Student: Our target is the RNA 2',3'-cyclic phosphodiesterase from a Candidatus Aminicenantes bacterium, and the binder is a nanobody. Residues are counted straight along each chain as shown.
Target: MRTFVAIDLNPEIKASLSSLVRSLRQTKAEVKWVGEPSFHLTLKFLGEIAAKDLEPIVSAMEAEARKSAPFYLECRSTGYFPEKGSPRVIWAGVVPSPELMDLKRRLEIAFEKLGFPREARDFHPHLTLGRVKSSRHLETVLRLLKQYEDKSFGQMEVKALTLFESILRPEGAEYRVIKEVKLG
Starting nanobody: QVQLQESGGGLVQAGGSLRLSCATSTHLSDDWSVAWFRQAPGKEREFVAVLIFSNGNTDYANSVKNRFTISRDNAKNTVYLQMNSLKPEDTAVYYCAASYGEYGYQNLGLIDNWGQGTQVTVSS

Structure prediction before any mutation:
């Protein structure tokens, strides 16, 4: 099964992001937009795992989660990747608080000990809104994103980490919760 | 727009080998990953292998580990899947897929760059 560790978002932030996505859909750009249930902040992609690997993974999540007190997360701003060249991912930002960045770093180290390679690129916390399929009408999307450059989509208290399964369906990816682990 | 073209499928006897190719329409920077998926008749599309360009890391489905190898020829804009010790259960349409990821994470469950597929048939 394909798995990743993420922070699931509260309903208020998901509703705010869905409102933005509805506006962006009106551009008729060829983008595969994320649906409201799928909004999350990915912390670590684990890839393909066997069922026997779940216990060590959950134990590592529990151990690192206990070291973090609950903290606040703010969703703010918009952008796209790459910043130079043809955009491929449309996103809403997450403020990189010291607590979030420390939790991310500790998870990378813990999962490396389990055989999951560390990510070499800098962590840029974000919420994927859509993946670009072509450049048709894309400039209109980018123009609308600028109107949200300094907008807040809300705040939440982070109290848990979630281990998700990613299931490829003909209509897109489906995410299933495997385990939720409380912060300490 | 990135287009993907698979080739190299065919009929092979059990225990044999095939090499699949995934040609991309343009050069893909190190911010990309390319993966192989497969779909047997009446089954859902399943993950096979991935190559993460930024660090060269690979990952494989447990059913193909140690039999399949994913690799890249950057000069030819091509990713390969070397399939050895093939079994009848490897019979499927094989798809290549590309996912862009910057700043350290990729969710291949949101892949929207797919090839058309190439049939692999392994006879017993």
């Amino acid at each position: 099964m394909r798995t990743f560790v993420a922070i699931d978002l509260n309903p208020e932030i998901k509703a705010s992001l869905s409102s933005l996505v509805r506006s962006l859909r009106q551009t008729k750009a060829e983008v595969k937009w994320v649906g409201e249930p799928s909004f999350h902040l990915t912390l670590k992609f684990l890839g393909e795992i066997a069922a026997k690997d779940l216990e060590p993974i959950v134990s590592a999540m529990e151990a690192e989660a206990r070291k973090s007190a609950p903290f606040y997360l703010e969703c703010r701003s918009t952008g796209y990747f790459p910043e130079k060249g043809s955009p491929r991912v449309i996103w809403a930002g997450v403020v990189p608080s010291p607590e979030l960045m420390d939790l991310k770093r500790r998870l990378e180290i813990a999962f490396e000990k389990l055989g999951f390679p560390r990510e070499a690129r800098d962590f840029h916390p974000h919420l994927t809104l859509g993946r670009v399929k072509s450049s048709r009408h894309l400039e209109t999307v980018l123009r609308l994103l600028k109107q949200y450059e300094d907008k807040s989509f809300g705040q939440m208290e982070v109290k848990a980490l979630t281990l998700f399964e990613s299931i490829l369906r003909p209509e897109g990816a489906e995410y299933r919760v495997i385990k939720e682990v409380k912060l300490g | 727009q990135v287009q993907l073209q698979e080739s190299g499928g065919g009929l092979v006897q059990a225990g044999g080998s095939l090499r699949l190719s995934c040609a991309t329409s343009t050069h893909l920077s190190d911010d990309w990953s390319v993966a192989w998926f497969r779909q047997a008749p009446g089954k859902e599309r399943e993950f096979v292998a991935v190559l993460i360009f930024s660090n060269g890391n690979t990952d494989y489905a447990n059913s193909v580990k140690n039999r399949f190898t994913i690799s890249r020829d950057n000069a030819k804009n091509t990713v390969y899947l070397q399939m050895n010790s093939l079994k009848p259960e490897d019979t499927a349409v094989y798809y290549c897929a590309a996912s862009y990821g910057e700043y350290g994470y990729q969710n291949l469950g949101l892949i929207d760059n797919w090839g058309q597929g190439t049939q692999v048939t392994v006879s017993s």
How does the starting design sit?

Tutor: Mostly through its third loop, CDR3. There the nanobody's Tyr100 lies against the target's Phe81, Pro82 and Arg88, and its backbone hydrogen-bonds to the target's Arg131. Leu110 and Asp112 also contact Arg131, Leu108 touches Arg2, and Asn107 hydrogen-bonds to Tyr175. From CDR1, Asp31 forms a salt bridge with Arg121. From CDR2, the Asp59 side chain hydrogen-bonds to the backbone of Glu48. Framework residues Phe37 and Arg45 rest against Leu168. Notice how many of these target residues are basic. Both the poses and the binding effects we discuss are calculated; none has been measured in a laboratory.

Student: The first trial has two mutations: serine in place of Asp59 in CDR2 and tyrosine in place of Glu102 in CDR3. What did Glu102 do?

Tutor: It had no steady contact with the target, while Asp59 held the Glu48 backbone. Together the mutations are predicted to diminish binding, so the starting design remains the parent. Ser59 keeps the hydrogen bond and also meets Arg2, and Tyr102 reaches Phe81 and His124. However, the framework salt bridge from Glu44 to the target's Arg169 disappears. Both mutations remove a negative charge facing a basic surface, which may matter, but the pair can't be separated.

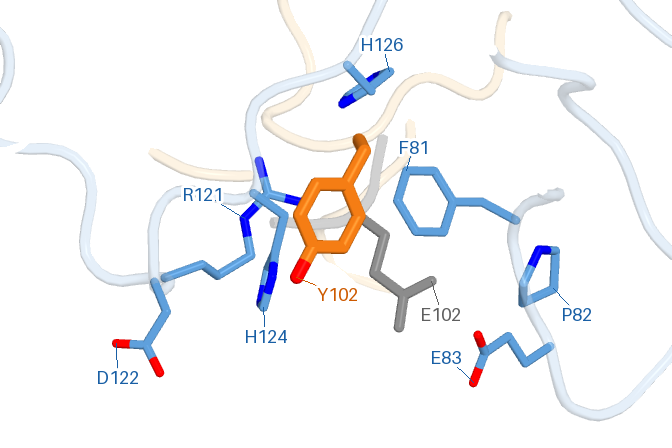
Tyrosine in place of Glu102, near the target's Phe81, Arg121 and His124, with the old side chain in gray, the new one in orange and the target in blue. Dashes in these pictures mark polar contacts in a single prediction; the text counts only contacts that most of the models share.

Student: Next is phenylalanine in place of Tyr105, in the middle of CDR3. It removes just one hydroxyl.

Tutor: In the parent, Tyr105 rests against the target's Thr42. The mutation is predicted to be highly advantageous, so Phe105 is carried forward in a new parent. The Phe105 ring has no listed target contact of its own, though its backbone now hydrogen-bonds to Arg2. Nearby, Leu108 gains Ser166, while Gln1 and Asn57 lose their contacts with Ser134 and Pro117. Perhaps the ring sits better without a polar group, but the contacts don't account for so large a gain.

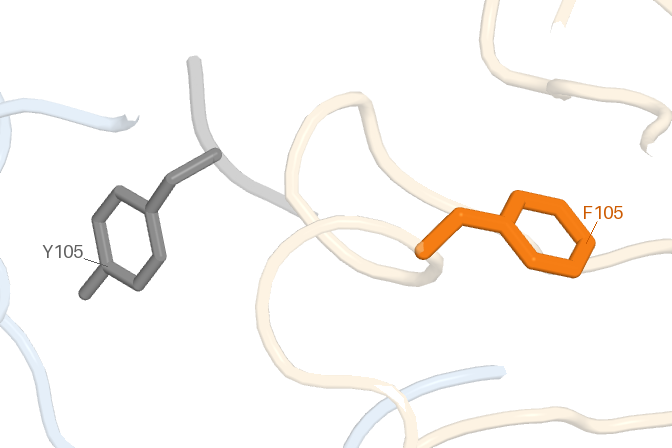
Phenylalanine in place of Tyr105, with the old binder laid onto the new pose and no target residue close enough to be drawn.

Student: Now tyrosine in place of Leu110, late in CDR3. What does the leucine touch in this parent?

Tutor: It lies against the target's Thr128 and Arg131, and its backbone hydrogen-bonds to Arg131. With tyrosine, the modelled interaction gets weaker, and the parent stays. Tyr110 still rests on Arg131 but loses both Thr128 and the backbone hydrogen bond. The likely reason is size: the larger ring may not fit where leucine did.

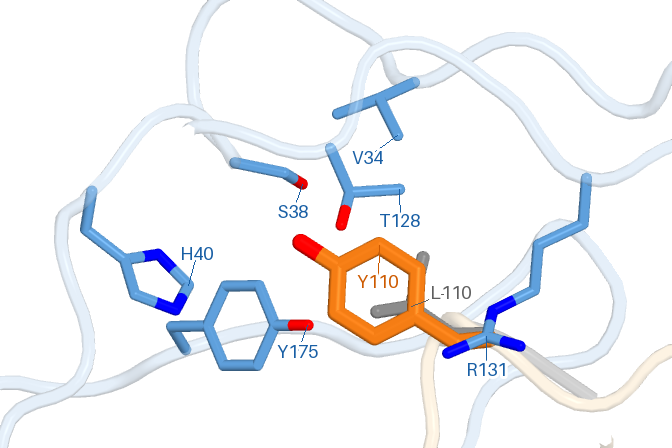
Tyrosine in place of Leu110, beside the target's Thr128, Arg131 and Tyr175.

Student: The following trial reverses a charge, with arginine in place of Glu102, and trims a side chain, with valine in place of Ile111.

Tutor: In this parent, Glu102 has a salt bridge with the target's Arg121, although the like-charged Glu119 is close by. Ile111 only grazes Lys32. The pair is predicted to be damaging, and neither mutation is kept. The nanobody settles in a different pose, where Arg102 forms salt bridges with Asp8 and Glu180 and Val111 has no steady contact. Arginine at 102 would repel Arg121, which may be why the original pose is abandoned.

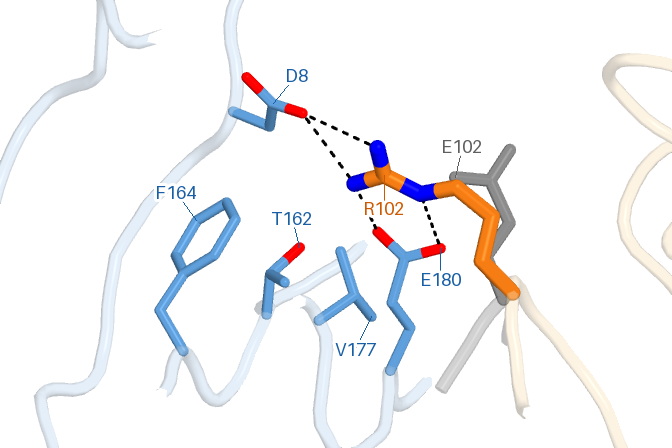
Arginine in place of Glu102, near the target's Asp8 and Glu180, with the old binder laid onto the new pose.

Student: What about isoleucine in place of Leu108? That's the same atoms, arranged differently.

Tutor: Leu108, in CDR3, touches the target's Arg2, Ser166 and Ile167. The swap is predicted to diminish binding, and the parent is unchanged. Ile108 leaves all three and meets Leu168 instead. Gln106 gains a hydrogen bond to Thr42, but Asn62 loses its own to the backbone of Ile49. The different branching probably fills this spot less well.

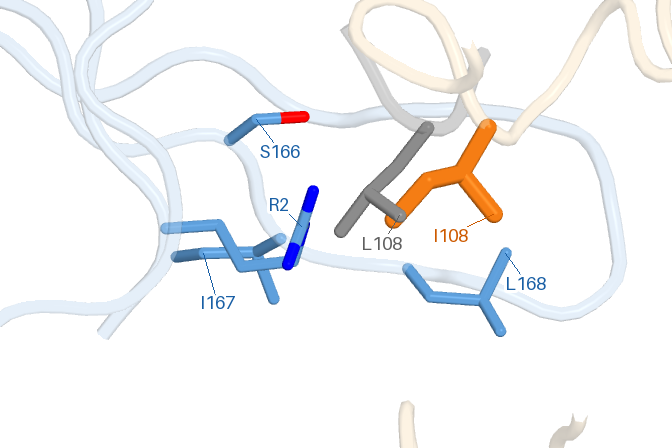
Isoleucine in place of Leu108, near the target's Arg2, Ser166, Ile167 and Leu168.

Student: Then comes histidine in place of Asp112, at the end of CDR3.

Tutor: Asp112 makes a salt bridge with the target's Arg131, and its backbone hydrogen-bonds to Lys133. The change is predicted to be severely damaging, so Asp112 stays. The model no longer places the nanobody with any confidence, so there are no new contacts to read. Losing a negative charge between two basic residues is a plausible cause.

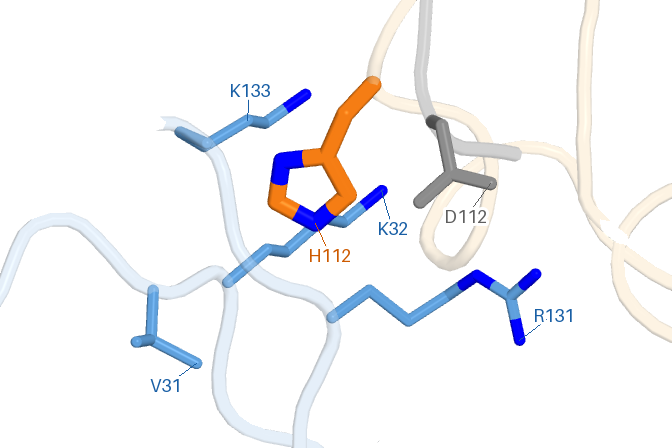
Histidine in place of Asp112, laid onto the earlier pose near the target's Arg131 and Lys133.

Student: Next, two phenylalanines at once, in place of Leu108 and Ile111.

Tutor: Recall that Leu108 touches Arg2, Ser166 and Ile167, while Ile111 hardly reaches Lys32. The modelled interaction gets much weaker, and the parent holds. Phe108 keeps only Arg2, Phe111 finds nothing steady, and the whole pose shifts, costing Arg45 its contact with Leu168. Added bulk may be the trouble, though we can't say at which position.

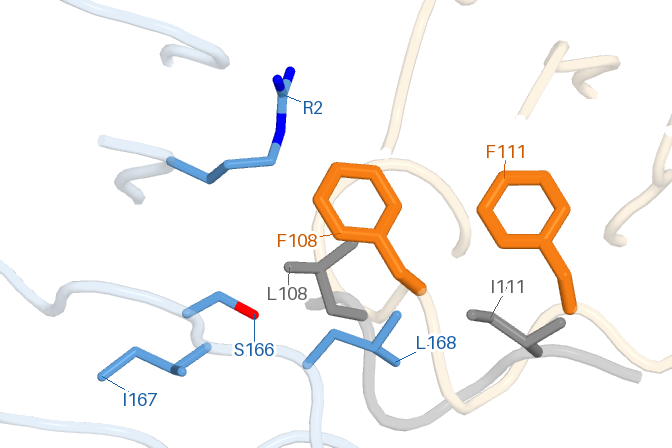
Phenylalanine in place of Leu108 and of Ile111, near the target's Arg2, Ser166 and Leu168.

Student: Another aromatic pair: tyrosine in place of Leu108 and phenylalanine in place of Leu110.

Tutor: Those two leucines cover Arg2, Ser166 and Ile167 on one side, and Thr128 and Arg131 on the other. Replacing both is predicted to diminish binding, and the parent remains. Tyr108 has no steady contact. Phe110 keeps Arg131 but loses Thr128 and the backbone hydrogen bond, just as tyrosine did there. Again, larger rings may fit poorly, with the blame unassigned.

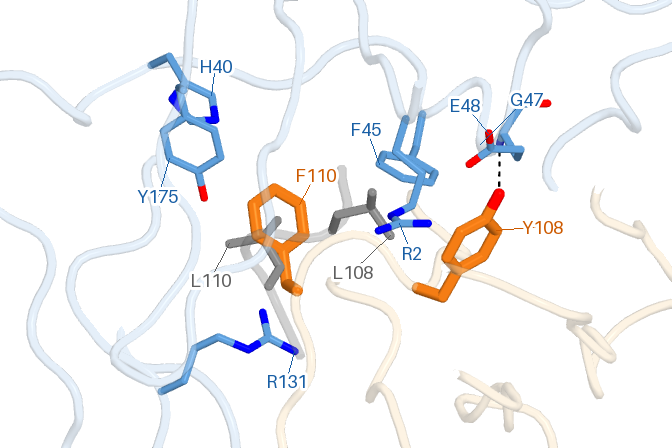
Tyrosine in place of Leu108 and phenylalanine in place of Leu110, near the target's Arg2, Phe45 and Arg131, with the old binder laid onto the new pose.

Student: Phenylalanine in place of Tyr100 also removes one hydroxyl, as at position 105. Should I expect the same result?

Tutor: The surroundings differ. Tyr100 lies among the target's Phe81, Pro82, Arg88 and Val89, with its backbone bonded to Arg131. Here the loss is predicted to be severely damaging, so Tyr100 stays. Phe100 keeps nearly everything, missing only Val89. The hydroxyl seems to matter, yet no listed contact shows what it does, so the size of the drop is unexplained.

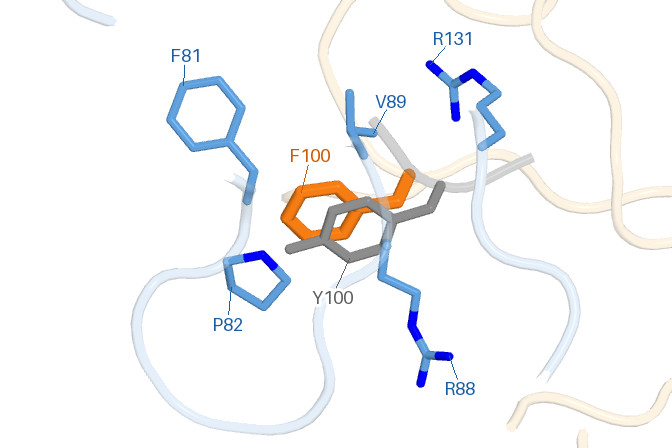
Phenylalanine in place of Tyr100, among the target's Phe81, Pro82, Arg88 and Val89.

Student: Now proline in place of Tyr103, together with tyrosine in place of Leu108.

Tutor: Tyr103 rests on the target's Phe45, and Leu108 has its usual three neighbours. This pair is predicted to be tolerated: binding comes out about the same, and with no gain the parent is kept. Pro103 still touches Phe45, and Tyr108 meets Leu168. In CDR2, Asn55 gains a hydrogen bond to the backbone of Arg118 and Asn57 meets Pro117, while Gln1 lets go of Lys133. These gains and losses may roughly cancel.

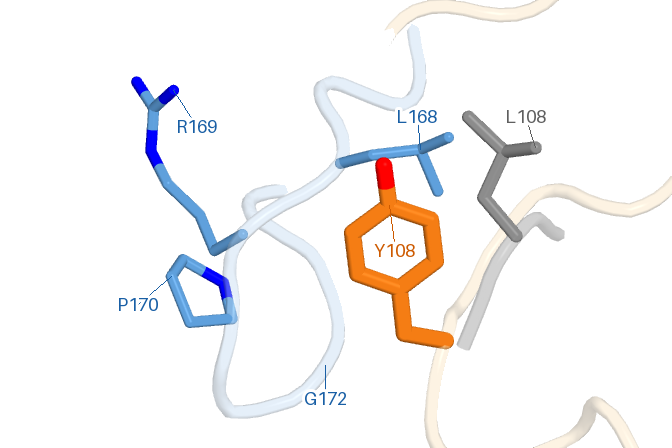
Tyrosine in place of Leu108, near the target's Leu168, Arg169 and Pro170, with the old binder laid onto the new pose.

Student: Histidine in place of Leu108, this time alone?

Tutor: Leucine's contacts there are Arg2, Ser166 and Ile167. Histidine is predicted to diminish binding strongly, and the parent stands. His108 touches Arg2 and Leu168, but Asp112 loses both its salt bridge with Arg131 and its backbone hydrogen bond to Lys133. A polar ring that can carry positive charge is probably a poor neighbour for Arg2.

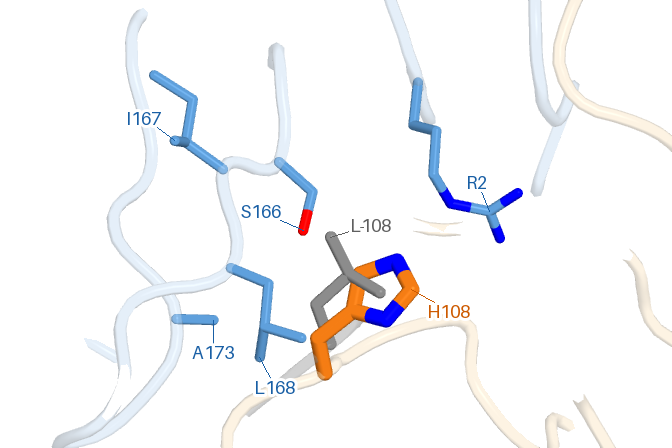
Histidine in place of Leu108, near the target's Arg2, Ser166 and Leu168.

Student: Then arginine in place of Gly109, the smallest residue exchanged for one of the longest.

Tutor: Gly109 just grazes the target's Ala173 and Tyr175. The mutation is predicted to be severely damaging, so the glycine stays. No dependable pose remains. The simplest inference is that a long side chain has no room at this close approach.

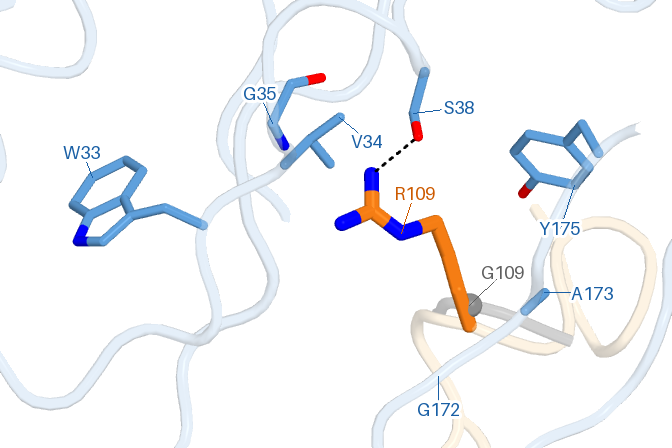
Arginine in place of Gly109, near the target's Val34, Ala173 and Tyr175.

Student: And glutamate in place of Asn107?

Tutor: Asn107 is well anchored: its backbone hydrogen-bonds to the target's Ser166 and Tyr175, and its side chain bonds to Tyr175 too. With glutamate, the modelled interaction gets weaker, and the parent is retained. Glu107 merely skims His40, Thr128, Arg131 and Tyr175, and Leu108 loses Arg2. The longer, charged side chain apparently can't replace the amide's hydrogen bonds.

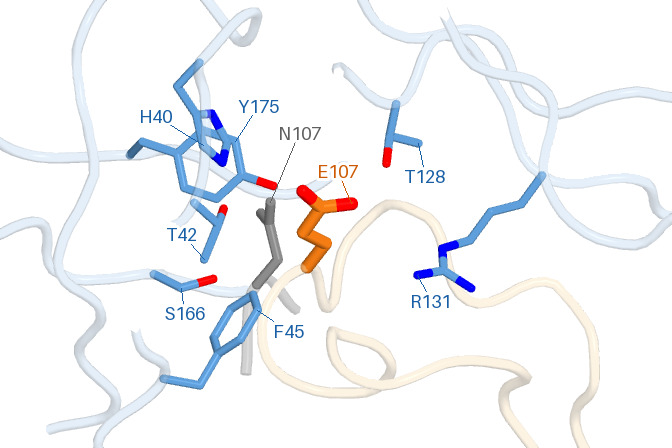
Glutamate in place of Asn107, near the target's Arg131, Ser166 and Tyr175.

Student: Position 112 returns, with isoleucine in place of Asp112.

Tutor: The aspartate's partners are still Arg131, through the salt bridge, and Lys133. Isoleucine is predicted to be severely damaging, and Asp112 is kept. As with histidine, the pose can't be trusted. Both replacements lack the negative charge, which fits the idea that the charge is what counts.

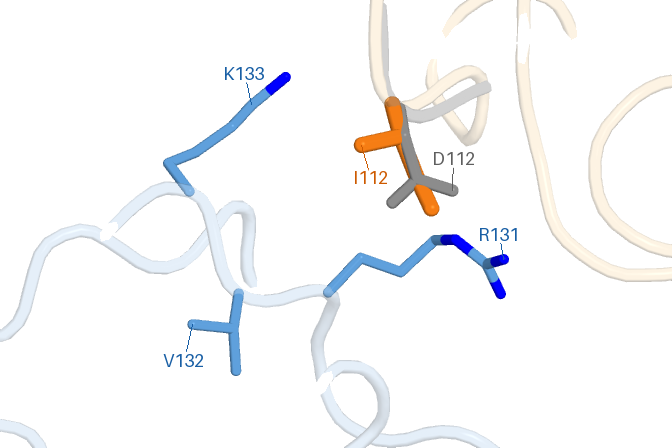
Isoleucine in place of Asp112, laid onto the earlier pose near the target's Arg131 and Lys133.

Student: Next, proline in place of Tyr103 again, now with phenylalanine in place of Leu110.

Tutor: Tyr103 touches Phe45; Leu110 touches Thr128 and Arg131. The combination is predicted to be damaging, and the parent survives. The pose shifts: Pro103 moves to Phe81 and His124, Phe110 meets Arg131 and Gly172, and Phe47 loses Arg2. Since the same proline appeared in the tolerated pair, the bulkier Phe110 is the likelier culprit, though that isn't proven.

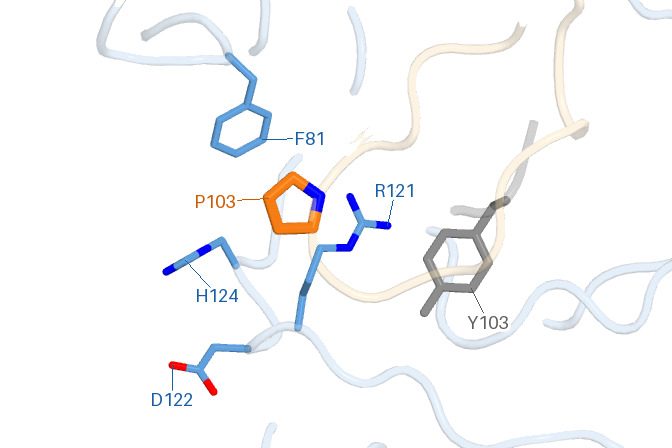
Proline in place of Tyr103, near the target's Phe81, Arg121 and His124, with the old binder laid onto the new pose.

Student: The next trial puts arginine in place of Val50, in CDR2, and tryptophan in place of Tyr100.

Tutor: Val50 only skims the target's Arg2, while Tyr100 has its cluster around Phe81. Together they are predicted to diminish binding strongly, so neither is adopted. Trp100 keeps every contact of the tyrosine. Arg50 rests on Phe45 but sits close to Arg2, and that repulsion between like charges may contribute. The two effects can't be divided.

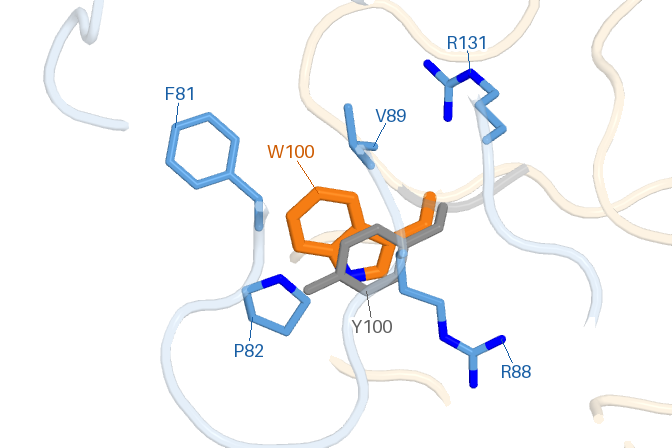
Tryptophan in place of Tyr100, among the target's Phe81, Pro82, Arg88 and Val89.

Student: Two tyrosines now, in place of Gly109 and Ile111.

Tutor: Both originals make only light contact, Gly109 with Ala173 and Tyr175, and Ile111 with Lys32. The pair is predicted to be severely damaging, and the parent stays. The model again gives no reliable placement. Bulk at 109 would explain it, as with arginine, but Tyr111 may share the blame.

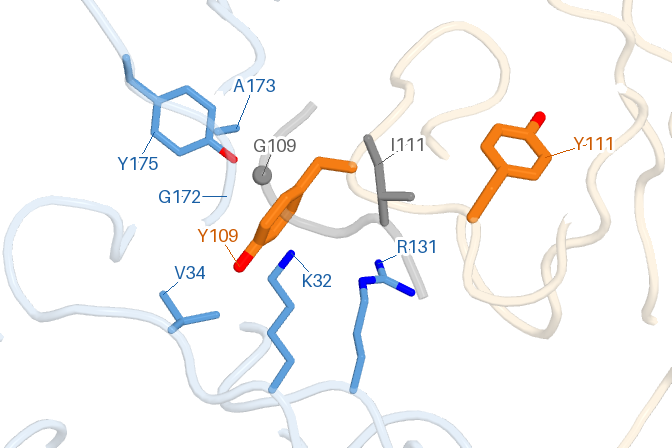
Tyrosine in place of Gly109 and of Ile111, near the target's Lys32, Ala173 and Tyr175.

Student: Last, glutamate in place of Tyr103 and phenylalanine in place of Gln106.

Tutor: Tyr103 lies on the target's Phe45; Gln106 touches it too and hydrogen-bonds to Arg2. This pair is predicted to boost binding, and both mutations join Phe105 in a new parent. Glu103 keeps Phe45 and adds a hydrogen bond to Thr128 and a salt bridge with Arg131. Phe106 spreads over Arg2, Thr3, Phe45, Gly47 and Ser166. Opposite charge at 103 and a larger nonpolar surface at 106 are plausible reasons, but their shares are unknown.

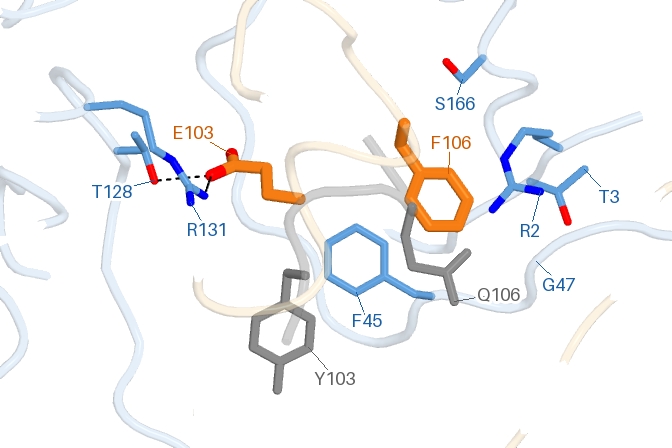
Glutamate in place of Tyr103 and phenylalanine in place of Gln106, near the target's Arg2, Phe45, Thr128 and Arg131.

Student: So which design is the overall best?

Tutor: This last one, carrying Glu103, Phe105 and Phe106, with a predicted improvement over the start that is large.
Final nanobody: QVQLQESGGGLVQAGGSLRLSCATSTHLSDDWSVAWFRQAPGKEREFVAVLIFSNGNTDYANSVKNRFTISRDNAKNTVYLQMNSLKPEDTAVYYCAASYGEEGFFNLGLIDNWGQGTQVTVSS

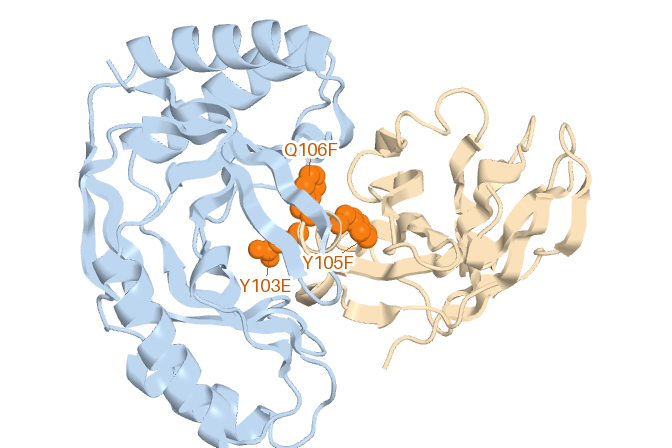
The whole final complex, with the target in pale blue, the binder in pale orange and the side chains that differ from the start as orange spheres.

Student: What does this target want from a binder, then?

Tutor: The predictions favor a CDR3 that puts negative charge near the target's basic residues. Asp112, beside Arg131 and Lys133, is the clearest case, since both replacements were predicted to be severely damaging. Glu103 seems to help in the same way, though it arrived with Phe106. Keeping Glu102 looks prudent, but both tests there included a second mutation.

Position 100 favors tyrosine itself. Phenylalanine alone was predicted to cost a lot, and tryptophan failed alongside Arg50. At 105, by contrast, phenylalanine is strongly favored over tyrosine. Position 106 appears to suit a broad nonpolar ring against Arg2 and Phe45.

Leucine remains the best choice seen at 108 and 110. Isoleucine and histidine each did worse at 108, although tyrosine was tolerated there alongside Pro103. At 110, tyrosine alone was unfavorable, and phenylalanine appeared only in losing pairs. Asn107 should keep its amide for Tyr175.

Avoid bulk at Gly109, where the binder runs close to Ala173 and Tyr175, and be wary of adding positive charge near Arg2.